A Tyrosine Among Charges: Maturing an Antibody Fv Against a PepSY Domain

The most distinctive residue of this site is a tyrosine, an aromatic ring on a strand whose neighbours are mostly lysines, arginines, glutamates and aspartates. A binder here has to cover the ring while matching charges of both signs around it. The target is a PepSY domain-containing protein from Pseudomonadota, and the binder is an antibody Fv, with chains VH and VL. Every structure here is a computed model, and every change in binding is a model's judgement of the interface, not a laboratory measurement.

Target sequence: MKKITGIAITAWLLALSHALPVSASGDMCTVSMDQWQPRETLQAELEAKGWRIKKIESDDGCYEVYAITENGKRVEAYFNPKTFDLVKSKED
Starting design, VH and VL: VH: QVQLVQSGAEVKKPGSSVKVSCKASGGDSNTKLISWVRQAPGQGLEWMGGINAFFGTTNYAQKFQGRVTITADESTSTAYMELSSLRSEDTAVYYCARFRRLKPAFAFWGQGTLVTVSS VL: DIVMTQSPDSLAVSLGERATINCKSSQSLFNSDFNRNALAWYQQKPGQPPKLLIYWASKRASGVPDRFSGSGSGTDFTLTISSLQAEDVAVYYCQQSLQTPYTFGQGTKVEIK

Predicted complex (target, then binder):
Amino acid sequence: MKKITGIAITAWLLALSHALPVSASGDMCTVSMDQWQPRETLQAELEAKGWRIKKIESDDGCYEVYAITENGKRVEAYFNPKTFDLVKSKED
Amino acid sequence: QVQLVQSGAEVKKPGSSVKVSCKASGGDSNTKLISWVRQAPGQGLEWMGGINAFFGTTNYAQKFQGRVTITADESTSTAYMELSSLRSEDTAVYYCARFRRLKPAFAFWGQGTLVTVSS
Amino acid sequence: DIVMTQSPDSLAVSLGERATINCKSSQSLFNSDFNRNALAWYQQKPGQPPKLLIYWASKRASGVPDRFSGSGSGTDFTLTISSLQAEDVAVYYCQQSLQTPYTFGQGTKVEIK
Repeated sequence: MKKITGIAITAWLLALSHALPVSASGDMCTVSMDQWQPRETLQAELEAKGWRIKKIESDDGCYEVYAITENGKRVEAYFNPKTFDLVKSKED
Repeated sequence: QVQLVQSGAEVKKPGSSVKVSCKASGGDSNTKLISWVRQAPGQGLEWMGGINAFFGTTNYAQKFQGRVTITADESTSTAYMELSSLRSEDTAVYYCARFRRLKPAFAFWGQGTLVTVSS
Repeated sequence: DIVMTQSPDSLAVSLGERATINCKSSQSLFNSDFNRNALAWYQQKPGQPPKLLIYWASKRASGVPDRFSGSGSGTDFTLTISSLQAEDVAVYYCQQSLQTPYTFGQGTKVEIK
């Protein structure tokens, strides 16, 4: 004897008022400006590792660093402005 | 806001050279990733080469290797393109344009410099 | 070198109608580091430099009207002008920005019918 209590599956129609998942592809850094650490702090950390900094700029939500690494390599490197994690590096 | 302002139009004889300047102002302080793109009358766009001004490193399209020299002066925020051994088919508008790596495209263009090569 | 081929070479469209321009590359423009296609679209009017419309195949540049949209992936890309305006009469170029030498399509002239 099957007891099926008719529980209507209420489909929760959440009105998605533009709450689509944010695709992070293409934009490497999406940190809010108020969470950015000073660029001078990044420079000091990289110089302590033996980097010679040519320029640090902010570009598309990242710190963009033009430098010569401790190994003498010319790099264009992108850092998360909150964590200072290396996001991408291109040897020149 | 970055602006790129180029030197004025030039008329040259075959066999001579031309040097076009491109001064960057506003926004970023430098001519970091500047390319040169030309357009012959009624024709499409042709990338000639570019420079990373922070390192002074250059990359040239094979077609122009040996005839084009791209340089930059950081103190004046100015890039230069010199094309030697000019011939009539070098008659074109020469643009400087700034490339952005994270949004890869030429987002900022100079006004163009017409170079006319004629006898 | 990556060869970029546009179609059609010219296009006549009535005001307020849709214009569609196709661009094909000789190899994939997919950039695995960014999970995006390195293709840009430009508008050029007579006597003016090119103006960037679209980057990363589908991203509108700052100040570009919503009627311009880009789509496609791999080797096949499309620029759409959803409702053609008089000021949209121009030549349109696609460009691969994946690797040097950077290369452009031959251009598509858009006119009002």

Residues are numbered sequentially along each chain, and binder residues always carry the prefix VH or VL. The tyrosine is the target's Tyr66. In the starting model, VH Lys32, VH Phe54 and VH Phe55 all pack against it. VH Arg100 and VH Lys103 pair with target acids at Asp59 and Asp60, VH Arg101 pairs with target Glu76, and VL Asp33 pairs with target Lys88. Each trial below alters the best design so far, called the current lead.

Trial 1 combines VH p.Arg100His/p.Arg101Ser, two neighbours in CDR-H3. The pair is predicted to impair binding, so the starting design remains the current lead. Before the change, VH Arg100 forms salt bridges with target Asp59 and Asp60, and VH Arg101 forms one with target Glu76. The model cannot place the variant reliably, so its new contacts are unknown. A plausible reason is lost positive charge opposite these acids, though the two mutations cannot be separated.

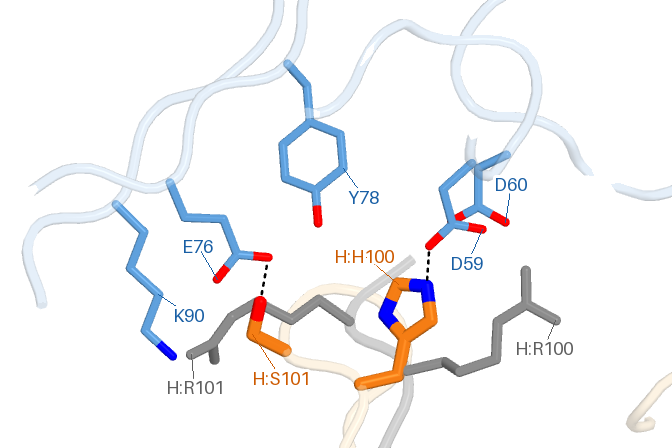
VH p.Arg100His/p.Arg101Ser near target Asp59, Asp60, Glu76, Tyr78 and Lys90, with the old side chains in gray, the new ones in orange and the target's residues in blue. The close-ups each come from a single predicted structure, whose polar contacts are dashed; the text counts only contacts that most of the models share.

Trial 2 joins VH p.Lys32Trp in CDR-H1 with VL p.Asp33Ile in CDR-L1. Together they are predicted to impair binding, and the lead is unchanged. VH Lys32 had paired with target Glu57 and Glu64 while lying against Tyr66; VL Asp33 had paired with target Lys88. Neither replacement can carry a charge, which may explain the result, but the variant's placement is too uncertain to show what replaces those contacts.

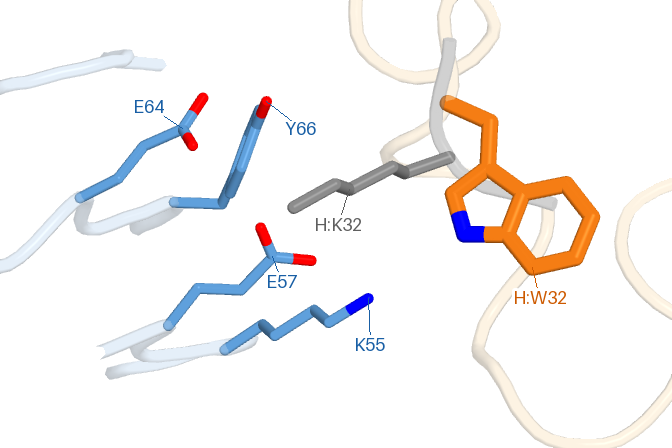
VH p.Lys32Trp near target Lys55, Glu57, Glu64 and Tyr66.

Trial 3 tests VH p.Phe54Ala in CDR-H2 with VL p.Phe34Trp in CDR-L1. Binding is predicted to stay about the same, and the mutations are not kept. VH Ala54 still touches target Tyr66 but loses Lys55, while VL Trp34 keeps Met28 and Lys88 but loses Gly26. Elsewhere, VH Glu74 gains a salt bridge with target Lys55 and VH Arg100 loses one with Asp59. These gains and losses may roughly cancel.

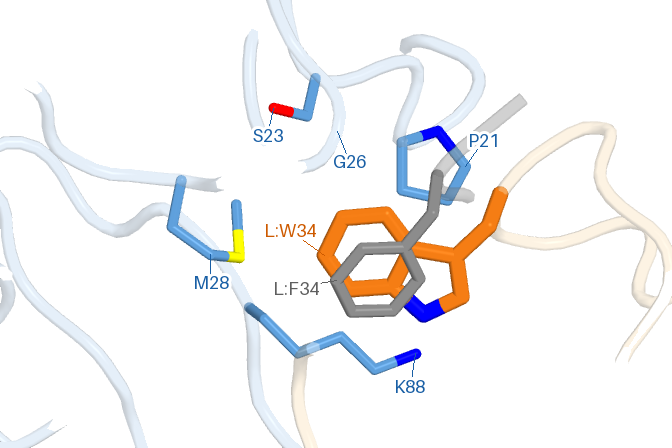
VL p.Phe34Trp near target Pro21, Ser23, Gly26, Met28 and Lys88.

Trial 4 makes one mutation, VH p.Asn52Asp in CDR-H2. It is predicted to improve binding and becomes the current lead. VH Asn52 had only slight contact with target Tyr66, Glu76 and Asp92. VH Asp52 forms a salt bridge with target Lys90, a likely source of the gain, although it also sits near the like charge of Glu76. The whole pose shifts: VH Phe54 trades target Lys55 for Arg74 and Val75, and its backbone hydrogen-bonds to Arg74.

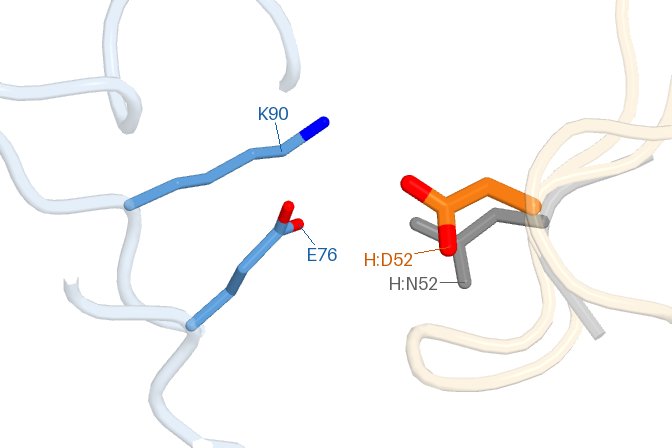
VH p.Asn52Asp near target Glu76 and Lys90, with the old binder laid onto the new pose.

Trial 5 pairs VH p.Leu102Met in CDR-H3 with VL p.Thr100Tyr in CDR-L3. The predicted effect on binding is negligible, and the lead stays. VH Leu102 packs on target Cys62, Tyr78 and Lys88; VH Met102 keeps the last two and reaches Met28 and Asp60 instead of Cys62. Leucine and methionine are both hydrophobic and of similar size, which may be why so little changes. VL position 100 has no lasting contact with the target in either form.

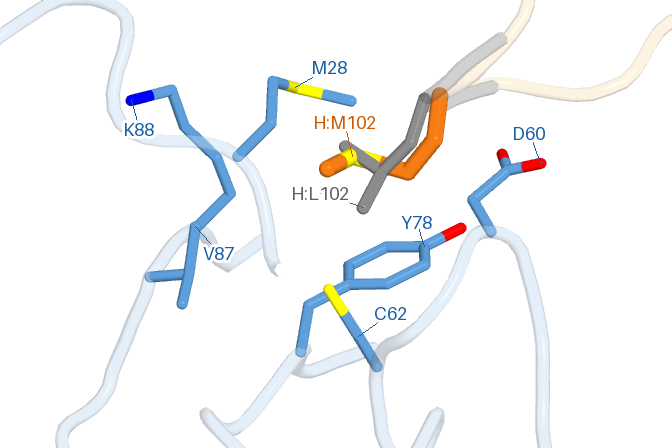
VH p.Leu102Met near target Met28, Asp60, Cys62, Tyr78, Val87 and Lys88.

Trial 6 brings together VH p.Phe55Ile in CDR-H2 and VL p.Asp33Asn in CDR-L1. Binding is predicted to be strongly impaired, so the lead holds. In the lead, VH Phe55 lies across target Arg74, Val75, Glu76, Lys90, Glu91 and Asp92, whereas VL Asp33 makes only light contact with Ser25 and Lys88. Isoleucine is greasy but has no aromatic ring, a possible reason for the loss. The model gives no dependable placement, and the pairing leaves the blame unassigned.

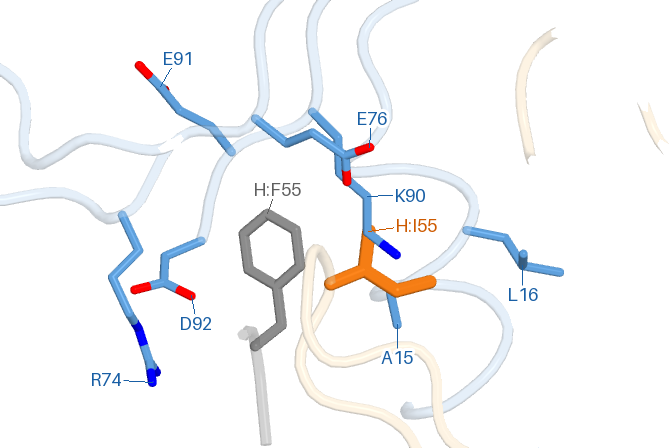
VH p.Phe55Ile near target Ala15, Leu16, Arg74, Glu76, Lys90, Glu91 and Asp92, with the variant laid onto the earlier design's pose.

Trial 7 changes only VH p.Phe54Met, also in CDR-H2. This single mutation is predicted to impair binding severely and is dropped. VH Phe54 had covered target Tyr66, Arg74 and Val75. Methionine is hydrophobic but not aromatic, so the missing ring may matter in this shifted pose, even though alanine was tolerated here, alongside a second mutation, in the starting design. The variant's own contacts cannot be read with confidence.

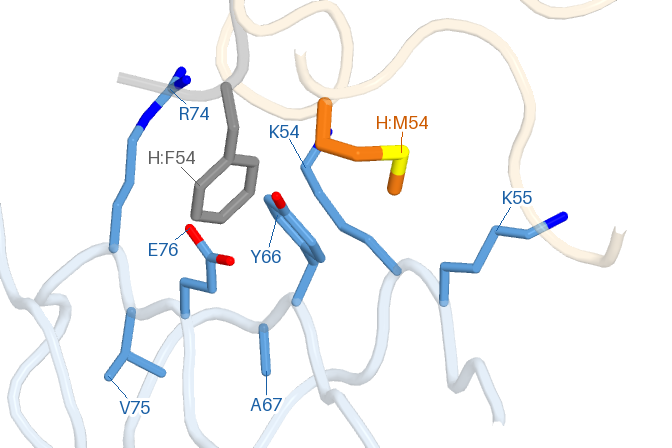
VH p.Phe54Met near target Lys54, Lys55, Tyr66, Ala67, Arg74, Val75 and Glu76.

Trial 8 returns to the neighbouring position with VH p.Phe55Asp alone. It is predicted to impair binding by a wide margin, and the lead is retained. The phenylalanine's broad contact runs from target Arg74 to Asp92. Aspartate gives up that aromatic surface and puts a negative charge near Glu76, Glu91 and Asp92, which probably repel it. Here too, the model settles on no reliable arrangement.

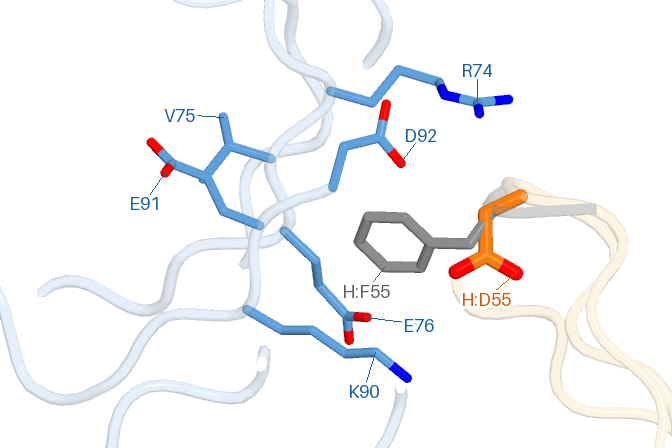
VH p.Phe55Asp near target Arg74, Val75, Glu76, Lys90, Glu91 and Asp92, with the variant laid onto the earlier design's pose.

Trial 9 unites VH p.Asp28Asn in CDR-H1 with VH p.Arg101Phe in CDR-H3. A large loss of binding is predicted, and neither mutation is carried forward. VH Asp28 sits beside target Lys55 and the like-charged Glu57; VH Arg101 pairs with target Glu76 and rests on Tyr78. Phenylalanine cannot replace the salt bridge, a likely contributor, but the pair hides each mutation's share and the new placement is unclear.

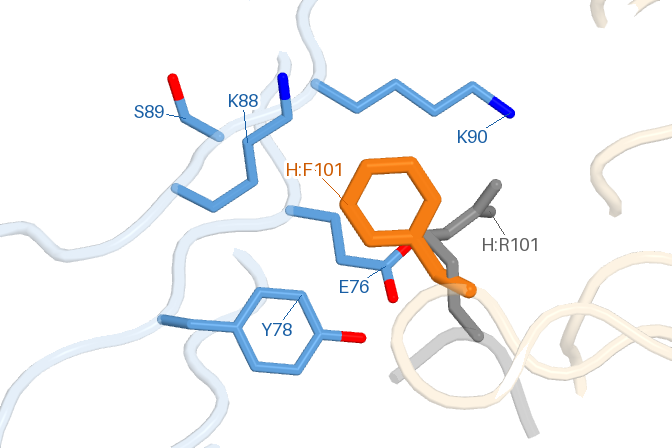
VH p.Arg101Phe near target Glu76, Tyr78, Lys88, Ser89 and Lys90.

Trial 10 links VH p.Leu33Gln in CDR-H1 with VH p.Phe99Tyr in CDR-H3. The pair is predicted to improve binding and becomes the current lead. Neither original residue holds a steady contact with the target. VH Gln33 now makes slight contact with target Glu76, where a polar side chain is a better match than leucine, while VH Tyr99 still touches nothing on the target. The backbone hydrogen bond from VH Phe54 to Arg74 disappears, so the contacts explain the gain only in part.

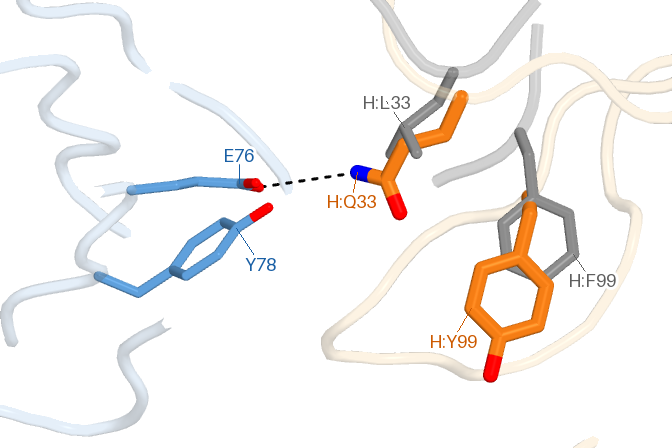
VH p.Leu33Gln/p.Phe99Tyr near target Glu76 and Tyr78.

Trial 11 introduces VH p.Ser29Ala/p.Thr31Ile, both in CDR-H1. Binding is predicted to remain essentially level, and the lead is kept. Neither position steadily touches the target before or after the change, which fits the flat result. The one recorded difference lies elsewhere, where VH Leu102 loses its packing on target Met28.

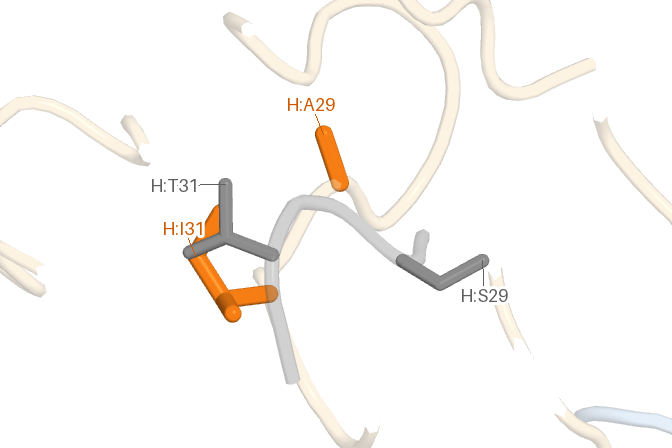
VH p.Ser29Ala/p.Thr31Ile, with no target residue close enough to be drawn.

Trial 12 combines VH p.Lys32Pro in CDR-H1 with VH p.Pro104Gly in CDR-H3. They are predicted to improve binding and become the current lead. VH Pro32 still packs on target Tyr66 but gives up the lysine's salt bridge with Glu57. VH Arg98 and VH Arg100 now pair with Glu57, which may compensate, and VH Phe54 reaches Ala67. In exchange, VH Asp52 loses its salt bridge with Lys90, VH Arg98 leaves Asp59, and VH Arg101 no longer packs on Tyr78. VH position 104 has no steady target contact in either form.

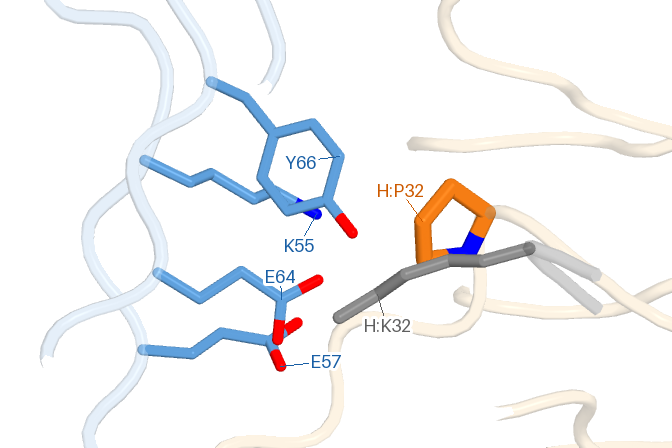
VH p.Lys32Pro near target Lys55, Glu57, Glu64 and Tyr66.

Trial 13 places VH p.Ser29Ala/p.Thr31Ile, the pair from trial 11, on the newer lead. This time it is predicted to improve binding and becomes the current lead. The backbone of VH Ala29 now hydrogen-bonds to target Lys55, while VH Ile31 still has no steady contact. VH Arg100 loses its salt bridge with Glu57. Since the pair made no difference before VH Pro32 and VH Gly104 were present, its value probably depends on that background.

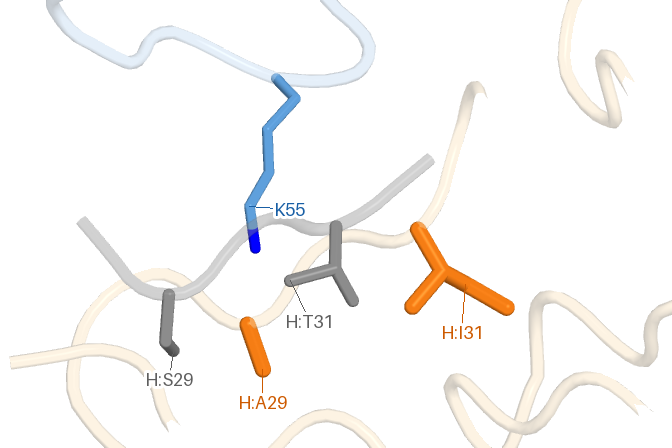
VH p.Ser29Ala/p.Thr31Ile near target Lys55.

Trial 14 joins VH p.Phe55Ser in CDR-H2 with VL p.Tyr55Leu in the VL framework. Binding is predicted to be impaired heavily, and the lead stands. VH Phe55 had packed along target Arg74 to Asp92, and VL Tyr55 had hydrogen-bonded to and packed on Asp60. Both replacements lose steady contact, and the binder settles in a different pose. Serine is too small to replace the aromatic surface, a likely factor, though the VL change may contribute.

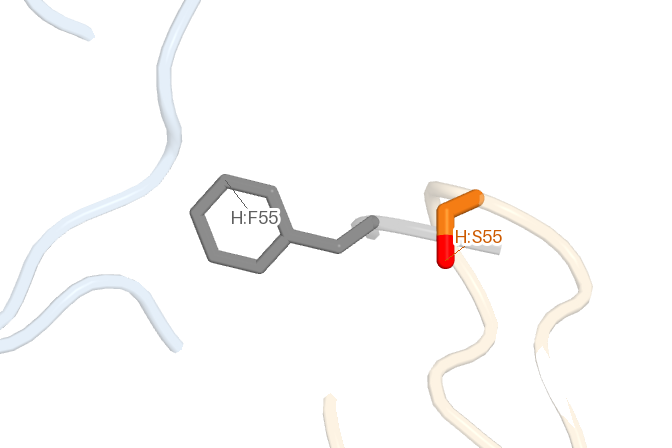
VH p.Phe55Ser, with the old binder laid onto the new pose and no target residue close enough to be drawn.

Trial 15 pairs VH p.Ala29Leu in CDR-H1 with VH p.Leu102Val in CDR-H3. The two are predicted to impair binding greatly, and the lead is unchanged. The backbone hydrogen bond from VH position 29 to target Lys55 vanishes, and nearby VH Asn30 loses its contacts with Lys55 and Glu57. VH Val102 keeps Tyr78 but exchanges Asp60 and Cys62 for Met28 and Asp59. Leucine's extra bulk may disturb the CDR-H1 loop, but the trial cannot separate it from the valine.

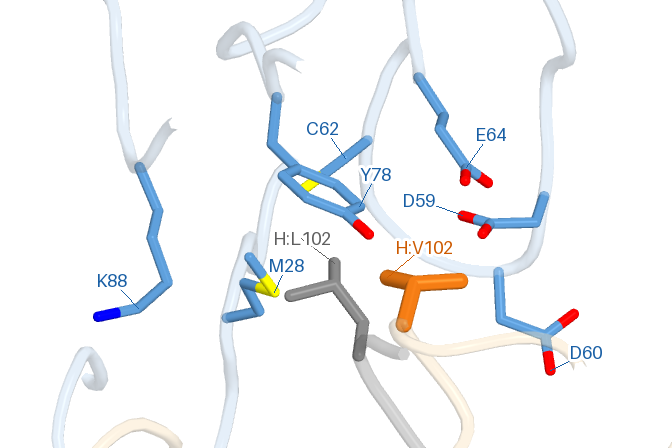
VH p.Leu102Val near target Met28, Asp59, Asp60, Cys62, Glu64, Tyr78 and Lys88.

The best design overall is therefore the lead from trial 13. It carries VH p.Ser29Ala/p.Thr31Ile/p.Lys32Pro/p.Leu33Gln/p.Asn52Asp/p.Phe99Tyr/p.Pro104Gly, with VL unchanged. It is predicted to bind far better than the starting design, and its modelled interface is held with moderate confidence.

Final design, VH and VL: VH: QVQLVQSGAEVKKPGSSVKVSCKASGGDANIPQISWVRQAPGQGLEWMGGIDAFFGTTNYAQKFQGRVTITADESTSTAYMELSSLRSEDTAVYYCARYRRLKGAFAFWGQGTLVTVSS VL: DIVMTQSPDSLAVSLGERATINCKSSQSLFNSDFNRNALAWYQQKPGQPPKLLIYWASKRASGVPDRFSGSGSGTDFTLTISSLQAEDVAVYYCQQSLQTPYTFGQGTKVEIK

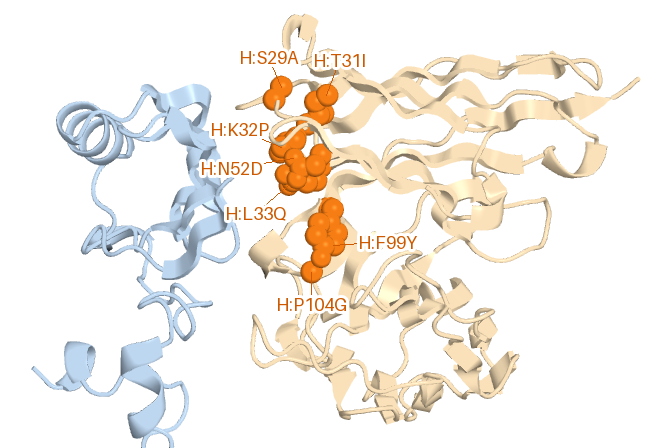
The whole final complex, with the target in pale blue, the binder in pale orange and the side chains that differ from the start as orange spheres.

What this target wants, as far as the predictions show, is an aromatic centre framed by matched charges. They favor phenylalanine at VH 54 and 55, which together cover target Tyr66, Ala67, Arg74, Val75 and the strand end near Asp92. The case is firmest at VH 55, where isoleucine, aspartate and serine all fare far worse, aspartate on its own. At VH 54, methionine alone is costly in the shifted pose, though alanine was tolerated earlier.

Around that centre, the predictions favor arginine at VH 98, 100 and 101, facing target Glu57, Asp59, Glu64 and Glu76. Trials that remove arginine at VH 100 or 101 lose ground, always with another mutation present; VH 98 is untested. Aspartate at VH 52 helps on its own, but its salt bridge with Lys90 is absent from the final model, so the lasting benefit may lie in the altered pose.

In CDR-H1, the favored set is a small alanine at VH 29, proline at VH 32 against Tyr66, and glutamine at VH 33, which hydrogen-bonds to Glu76 in the final model. Each arrived with a partner, so their separate worth is unproven. VH 102 suits a hydrophobic side chain: methionine is neutral in its paired trial, while valine appears only in a poor pair. On VL, Tyr55 is worth keeping for its contact with Asp60, though only a paired trial tests it.

The changes to avoid are non-aromatic replacements at VH 55, acidic ones there above all, the loss of arginine facing the target's acids, and bulk at VH 29. A mutation that does nothing in one background also merits another look after the lead changes, as the repeated CDR-H1 pair shows.